Student: The target is a CRAL-TRIO domain-containing protein from a viral metagenome: MNGIIVDKNIMTIDIITLLNLRSNNISDNTIINHISSFLQSINVLIINIGKTLTISKIEKNLSFIKKIAIMFYSFQDLNIKSCKLINTPSSFSSIFKFVKPLLTKNALDVIEFEAAPKSECLF

The starting binder is this nanobody, numbered sequentially: QVQLVESGGGLVQAGGSLRLSCAASGSISNILAVGWYRQAPGKQRELVAAIILDDLAVYADSVKGRFTISRDNAKNTVYLQMNSLKPGDTAVYYCNLFQNVGDSAEYYWGQGTQVTVSS

Modelled complex:
Amino acid sequence: MNGIIVDKNIMTIDIITLLNLRSNNISDNTIINHISSFLQSINVLIINIGKTLTISKIEKNLSFIKKIAIMFYSFQDLNIKSCKLINTPSSFSSIFKFVKPLLTKNALDVIEFEAAPKSECLF
Amino acid sequence: QVQLVESGGGLVQAGGSLRLSCAASGSISNILAVGWYRQAPGKQRELVAAIILDDLAVYADSVKGRFTISRDNAKNTVYLQMNSLKPGDTAVYYCNLFQNVGDSAEYYWGQGTQVTVSS
């Protein structure tokens, strides 16, 4: 599926690409169930937010973004050891405030943010 | 504090059906997800099915098409209808509830119910 790359134990998710799939009428169930099928095999998660992601695009897709967040953290038995959010826009701290109540304290401890972390990409 | 009580487990022949129930009580507020996990002896606990934000159901590939998760919000109860059961479905099944508590989220586990599928 475009926007999702799995290489061994590493999953990379491109948020802008997934939001474009939704704009082309790909259902949330299709996207979430595809991601879900790999969750037990991964322990490194890289989420490419995208510097060009607008607040308007996030607001239009907020329910989907919440579902992604809840999926990873409601399944705490998943062996996610590292989670990196890369290419975050300047407004991301305000948006993350709304996502934070959906995460466990343990999940918050493993999340890292980088504006342009080319050296942290493991694929 | 949240309490989860599973019921409906038991011994069943292959091809049979069971319906599990999980009743939640206590300090229930902003439920984010509810679900069922299972653990067979010597194996890792695995997701079976979950409902995210009341409208998105996810299933393990091994149970897709055979199991159906549902929820009664008025009773704070979640169900797992298990059809076409196989010996490989034998496990302890655990209910899980994930909810927002203040500035973060917390999950709660039930004690589990045994499901045994005989050939």

All structures and binding outcomes here are computed, not measured.

The first mutant is A57Y/V58L/F98L. Binder Ala57 grazes target Asn29 and Asn33, Val58 rests on Phe75, and Phe98 meets Ile70, Tyr73, Ser74 and Thr104. What happens?

Tutor: It is expected to enhance affinity and becomes the running best. Tyr57's backbone hydrogen-bonds to target Asn29 and Asn33, Leu58 meets Met71, and Leu98 keeps Ile70 and Tyr73. CDR2 may sit better, though no single edit can be credited.

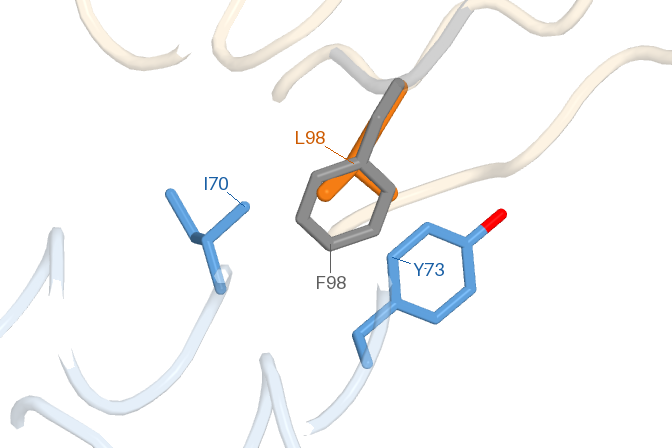
F98L beside target Ile70 and Tyr73, with the old side chain overlaid in gray, the new in orange and target residues in blue. These views use one predicted model apiece and draw its polar contacts as dashes; the description keeps to bonds found in a majority of the models.

Student: What about D55G/Y57Q? Both binder positions bond through their backbones to target Asn29, Tyr57 also to Asn33, and Asp55 forms a salt bridge with Lys67.

Tutor: The predicted effect is strongly negative. Neither new residue holds a steady contact. Binder Asp54 takes over Lys67, but glycine's flexibility may loosen the loop.

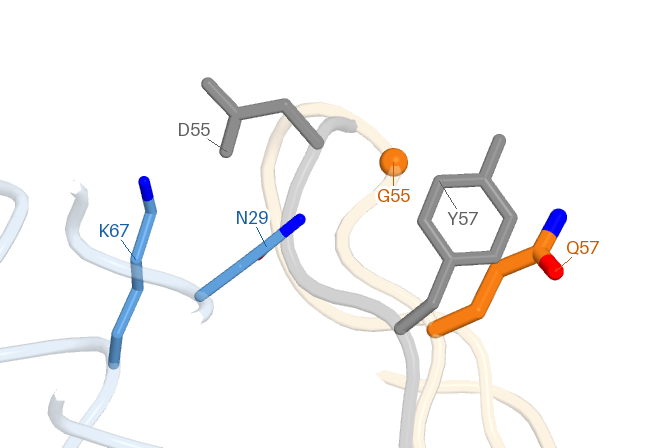
D55G/Y57Q with target Asn29 and Lys67.

Student: And L53I/L98F? Binder Leu53 lies against target Ser63, Lys67 and Ile70, and Leu98 against Ile70 and Tyr73.

Tutor: This is expected to reduce affinity. Ile53 trades Ser63 for Lys66, while Phe98 loses Tyr73. Both remain hydrophobic, so shape probably matters.

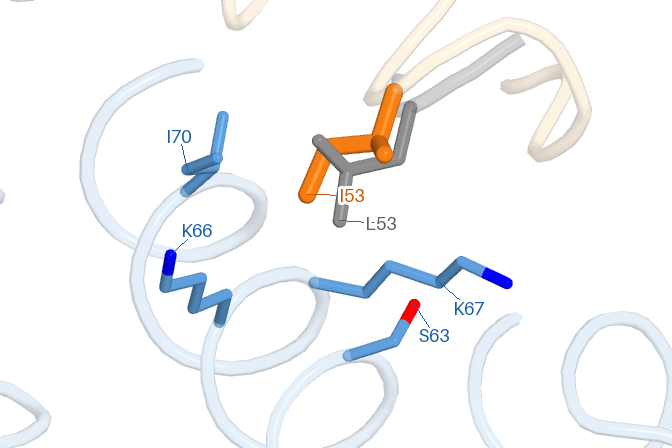
L53I with target Ser63, Lys66, Lys67 and Ile70.

Student: How does A33M/A105P fare? Binder Ala33 only brushes target Ile70, as Ala105 does Pro101 and Leu102.

Tutor: The predicted effect is positive, and both edits join the running best. Met33 reaches Ile70 and Ser74, and Pro105 settles against Pro101 and Leu102. The larger nonpolar residues plausibly fill space that alanine leaves empty.

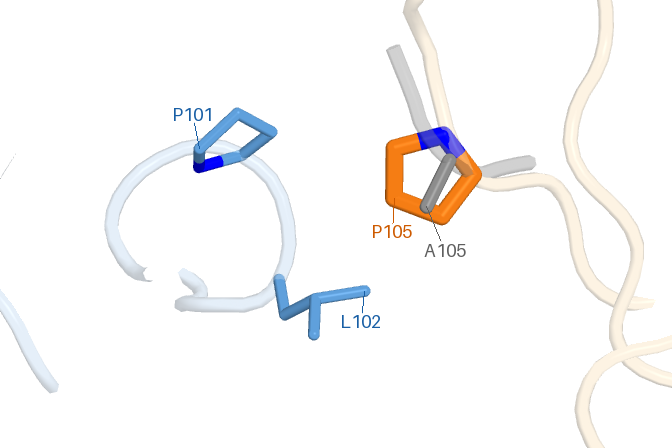
A105P with target Pro101 and Leu102.

Student: Next is L53P/Y57I. Binder Leu53 now touches target Lys66, Lys67 and Ile70, while Tyr57 bonds to Asn29 and Asn33.

Tutor: Expected affinity falls sharply. The pose shifts, Pro53 keeps only Ile70, Ile57 has no stable contact, and binder Asp55 loses its salt bridge. Proline and branched isoleucine may distort the CDR2 backbone.

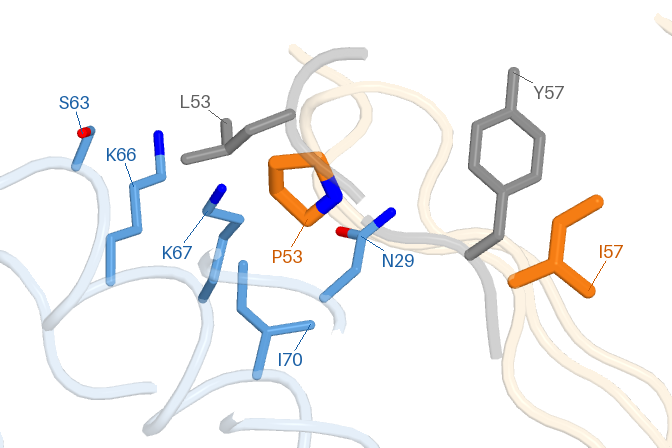
L53P/Y57I with target Asn29, Lys66, Lys67 and Ile70.

Student: What of L53F/D55N/Y107V? Besides Leu53, it changes binder Asp55, paired with target Lys67, and Tyr107, which leans on Tyr73.

Tutor: The predicted effect is strongly negative. No reliable pose emerges, so contacts cannot explain it. Crowding at 53 or lost charge at 55 are possibilities.

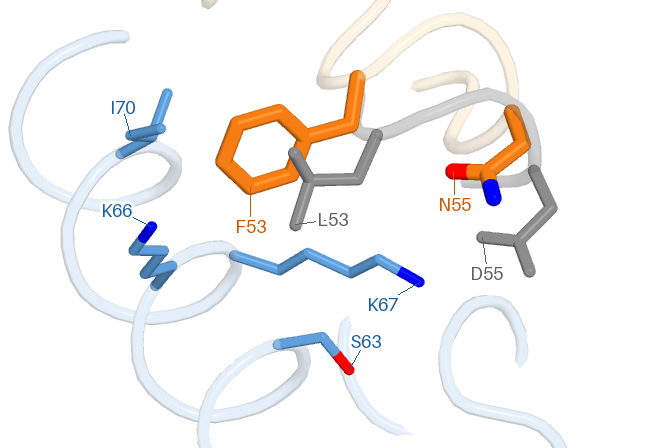
L53F/D55N with target Ser63, Lys66, Lys67 and Ile70.

Student: And Q99R/S104E/Y107P? Binder Gln99 and Ser104 have no lasting contacts, while Tyr107 touches target Tyr73.

Tutor: This mutant is expected to enhance affinity and becomes the running best. Arg99 and Glu104 still lack steady partners, and Pro107 merely grazes Tyr73. The contacts don't explain the gain, though proline might stiffen CDR3 usefully.

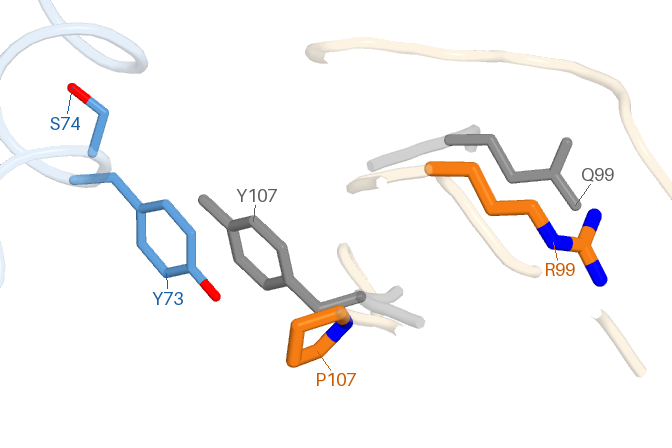
Q99R/Y107P with target Tyr73 and Ser74.

Student: How about I52V/Y57Q/P105F? Binder Ile52 contacts target Lys67, Ile70 and Met71, Tyr57 bonds to both asparagines, and Pro105 now just brushes Pro101.

Tutor: The predicted effect is negative. Gln57 keeps the backbone bonds and Phe105 finds Tyr73, but Val52 loses Met71, and binder Met33 loses Ser74. Valine may be too short for this hydrophobic patch.

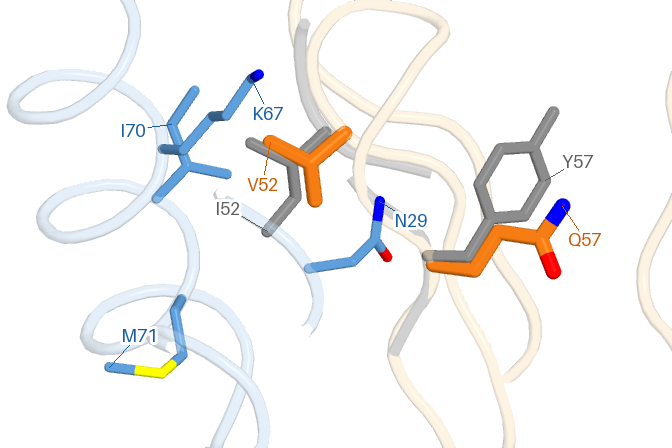
I52V/Y57Q with target Asn29, Lys67, Ile70 and Met71.

Student: Then Y57A/L58N/L98F? Alongside Tyr57's bonds, binder Leu58 covers target Met71, and Leu98 covers Tyr73.

Tutor: It is expected to reduce affinity greatly, and the binder cannot be placed with confidence. Two edits undo parts of the first mutant, and polar asparagine probably suits Met71 poorly.

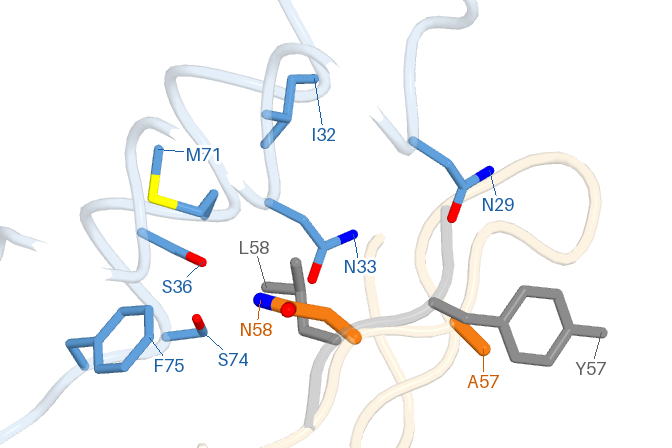
Y57A/L58N overlaid on the earlier pose, with target Asn29, Asn33, Met71 and Phe75.

Student: What does L53I/D55Q/Y57F do? These binder positions hold target Lys66, Lys67, Ile70, Asn29 and Asn33.

Tutor: The predicted effect is large and negative. The binder adopts a different pose, with Ile53 on target Asn2 and Ile4, Gln55 bonding to His34 and Ile4's backbone, and Phe57 without a steady partner. This suggests CDR2 helps determine where the binder sits.

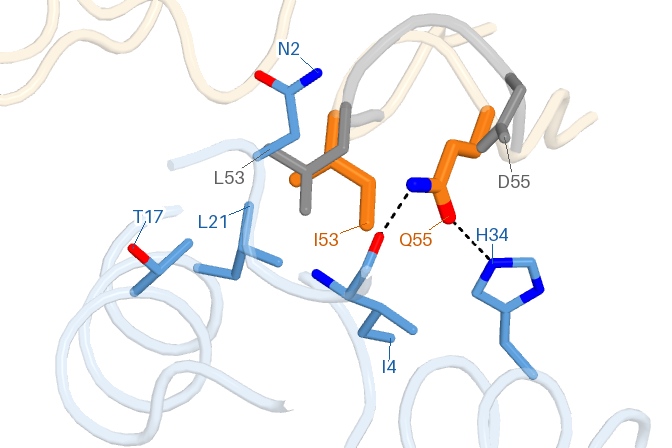
L53I/D55Q with the old binder overlaid on the new pose, near target Asn2, Ile4 and His34.

Student: And L32Y/Y57R/L98Y? Binder Leu32 touches target Ile70, Tyr57 the two asparagines, and Leu98 Tyr73.

Tutor: Affinity is expected to drop steeply. All three positions keep their partners, so those contacts offer no explanation. The pose shifts, perhaps to accommodate the added rings.

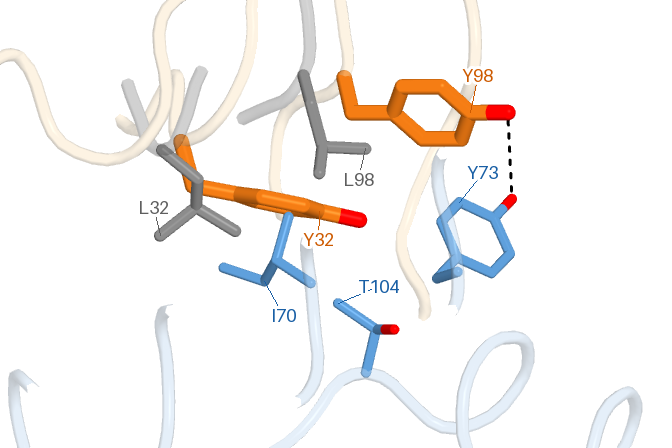
L32Y/L98Y with target Ile70, Tyr73 and Thr104.

Student: What about L32M/L58Y, replacing binder leucines that rest on target Ile70 and Met71, respectively?

Tutor: The predicted effect is negative. Met32 adds Leu102 and Tyr58 adds Ser36 and Phe75, yet binder Met33 loses Ser74. The extra reach may disturb neighboring packing.

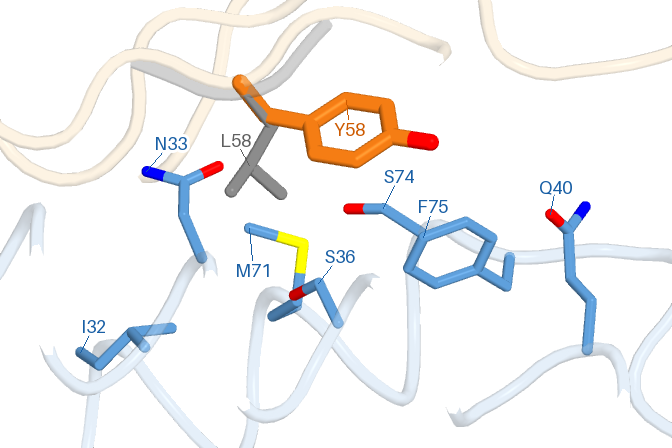
L58Y with target Ser36, Met71, Ser74 and Phe75.

Student: How does Y57S/L58P/Y59F fare? Binder Tyr57 bonds to target Asn29 and Asn33, Leu58 meets Met71, and Tyr59 has no regular partner.

Tutor: A large reduction in affinity is predicted, with no dependable pose. Proline may bend the backbone right beside the hydrogen bonds at 57.

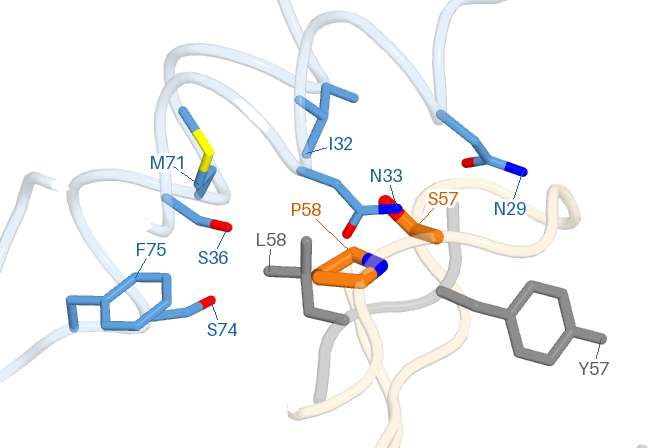
Y57S/L58P with target Asn29, Asn33, Met71 and Phe75.

Student: And D55Q/L98Y? Binder Asp55 engages target Asn29 and Lys67, while Leu98 sits on Tyr73.

Tutor: The predicted effect is strongly negative, and the placement is uncertain. Neutral glutamine cannot form the salt bridge, and tyrosine may fit poorly at 98. Either could be responsible.

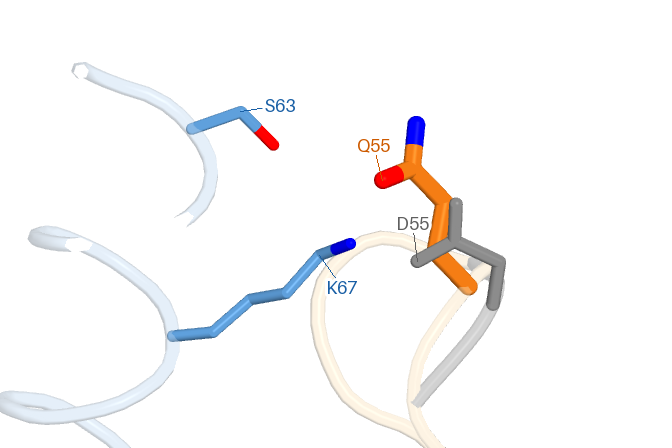
D55Q overlaid on the earlier pose, with target Ser63 and Lys67.

Student: What of L53K/Y57W/P107E? Binder Leu53 lies on target Lys66, Lys67 and Ile70, Tyr57 bonds to the asparagines, and Pro107 skims Tyr73.

Tutor: This is expected to reduce affinity substantially. Without a trustworthy pose the reason is tentative, but Lys53 would bring positive charge beside two target lysines.

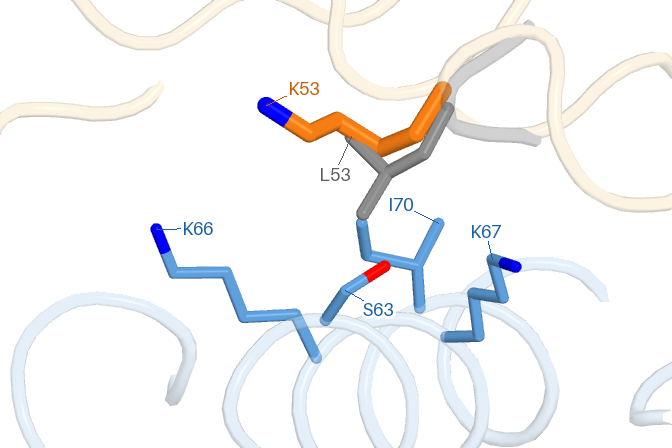
L53K overlaid on the earlier pose, with target Lys66, Lys67 and Ile70.

Student: Which design is best overall?

Tutor: The one combining A57Y/V58L/F98L, A33M/A105P and Q99R/S104E/Y107P. Its interface is confidently modelled, and its predicted affinity is far better than the start's: QVQLVESGGGLVQAGGSLRLSCAASGSISNILMVGWYRQAPGKQRELVAAIILDDLYLYADSVKGRFTISRDNAKNTVYLQMNSLKPGDTAVYYCNLLRNVGDEPEPYWGQGTQVTVSS

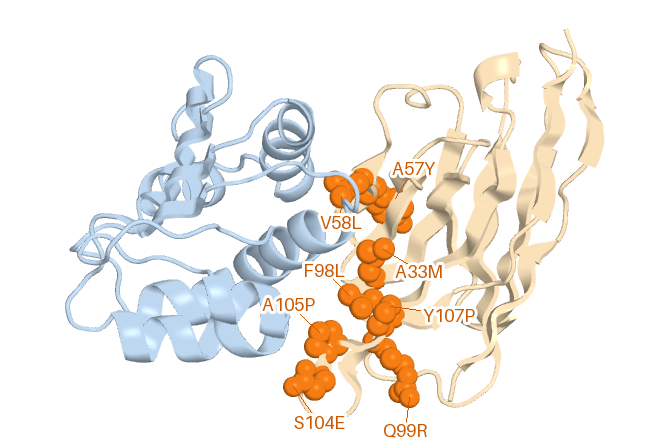
The final complex, with the target pale blue, the binder pale orange and changed side chains as orange spheres.

Student: So what does this target want from a binder?

Tutor: The predictions favor nonpolar side chains along the target helix from Lys66 to Ser74. Binder Leu32, Met33, Ile52 and Leu53 surround Ile70, Leu58 covers Met71, and Leu98 meets Tyr73. From the framework, Tyr37 bonds to target Ser74's backbone, Leu47 covers Phe75, and Trp109 meets Gln76.

They also favor an intact CDR2, with acidic Asp55 facing target Lys67, Leu56 against Asn29, Ile32 and Lys67, and Tyr57's backbone bonded to Asn29 and Asn33. Glutamine and arginine can keep those bonds, so tyrosine's own contribution is unclear.

They disfavor mutants that neutralize Asp55, replace Leu53 or Tyr57, put proline in CDR2, or add aromatic rings at 32, 58 or 98. Since these edits come in combinations, each warning is an inference.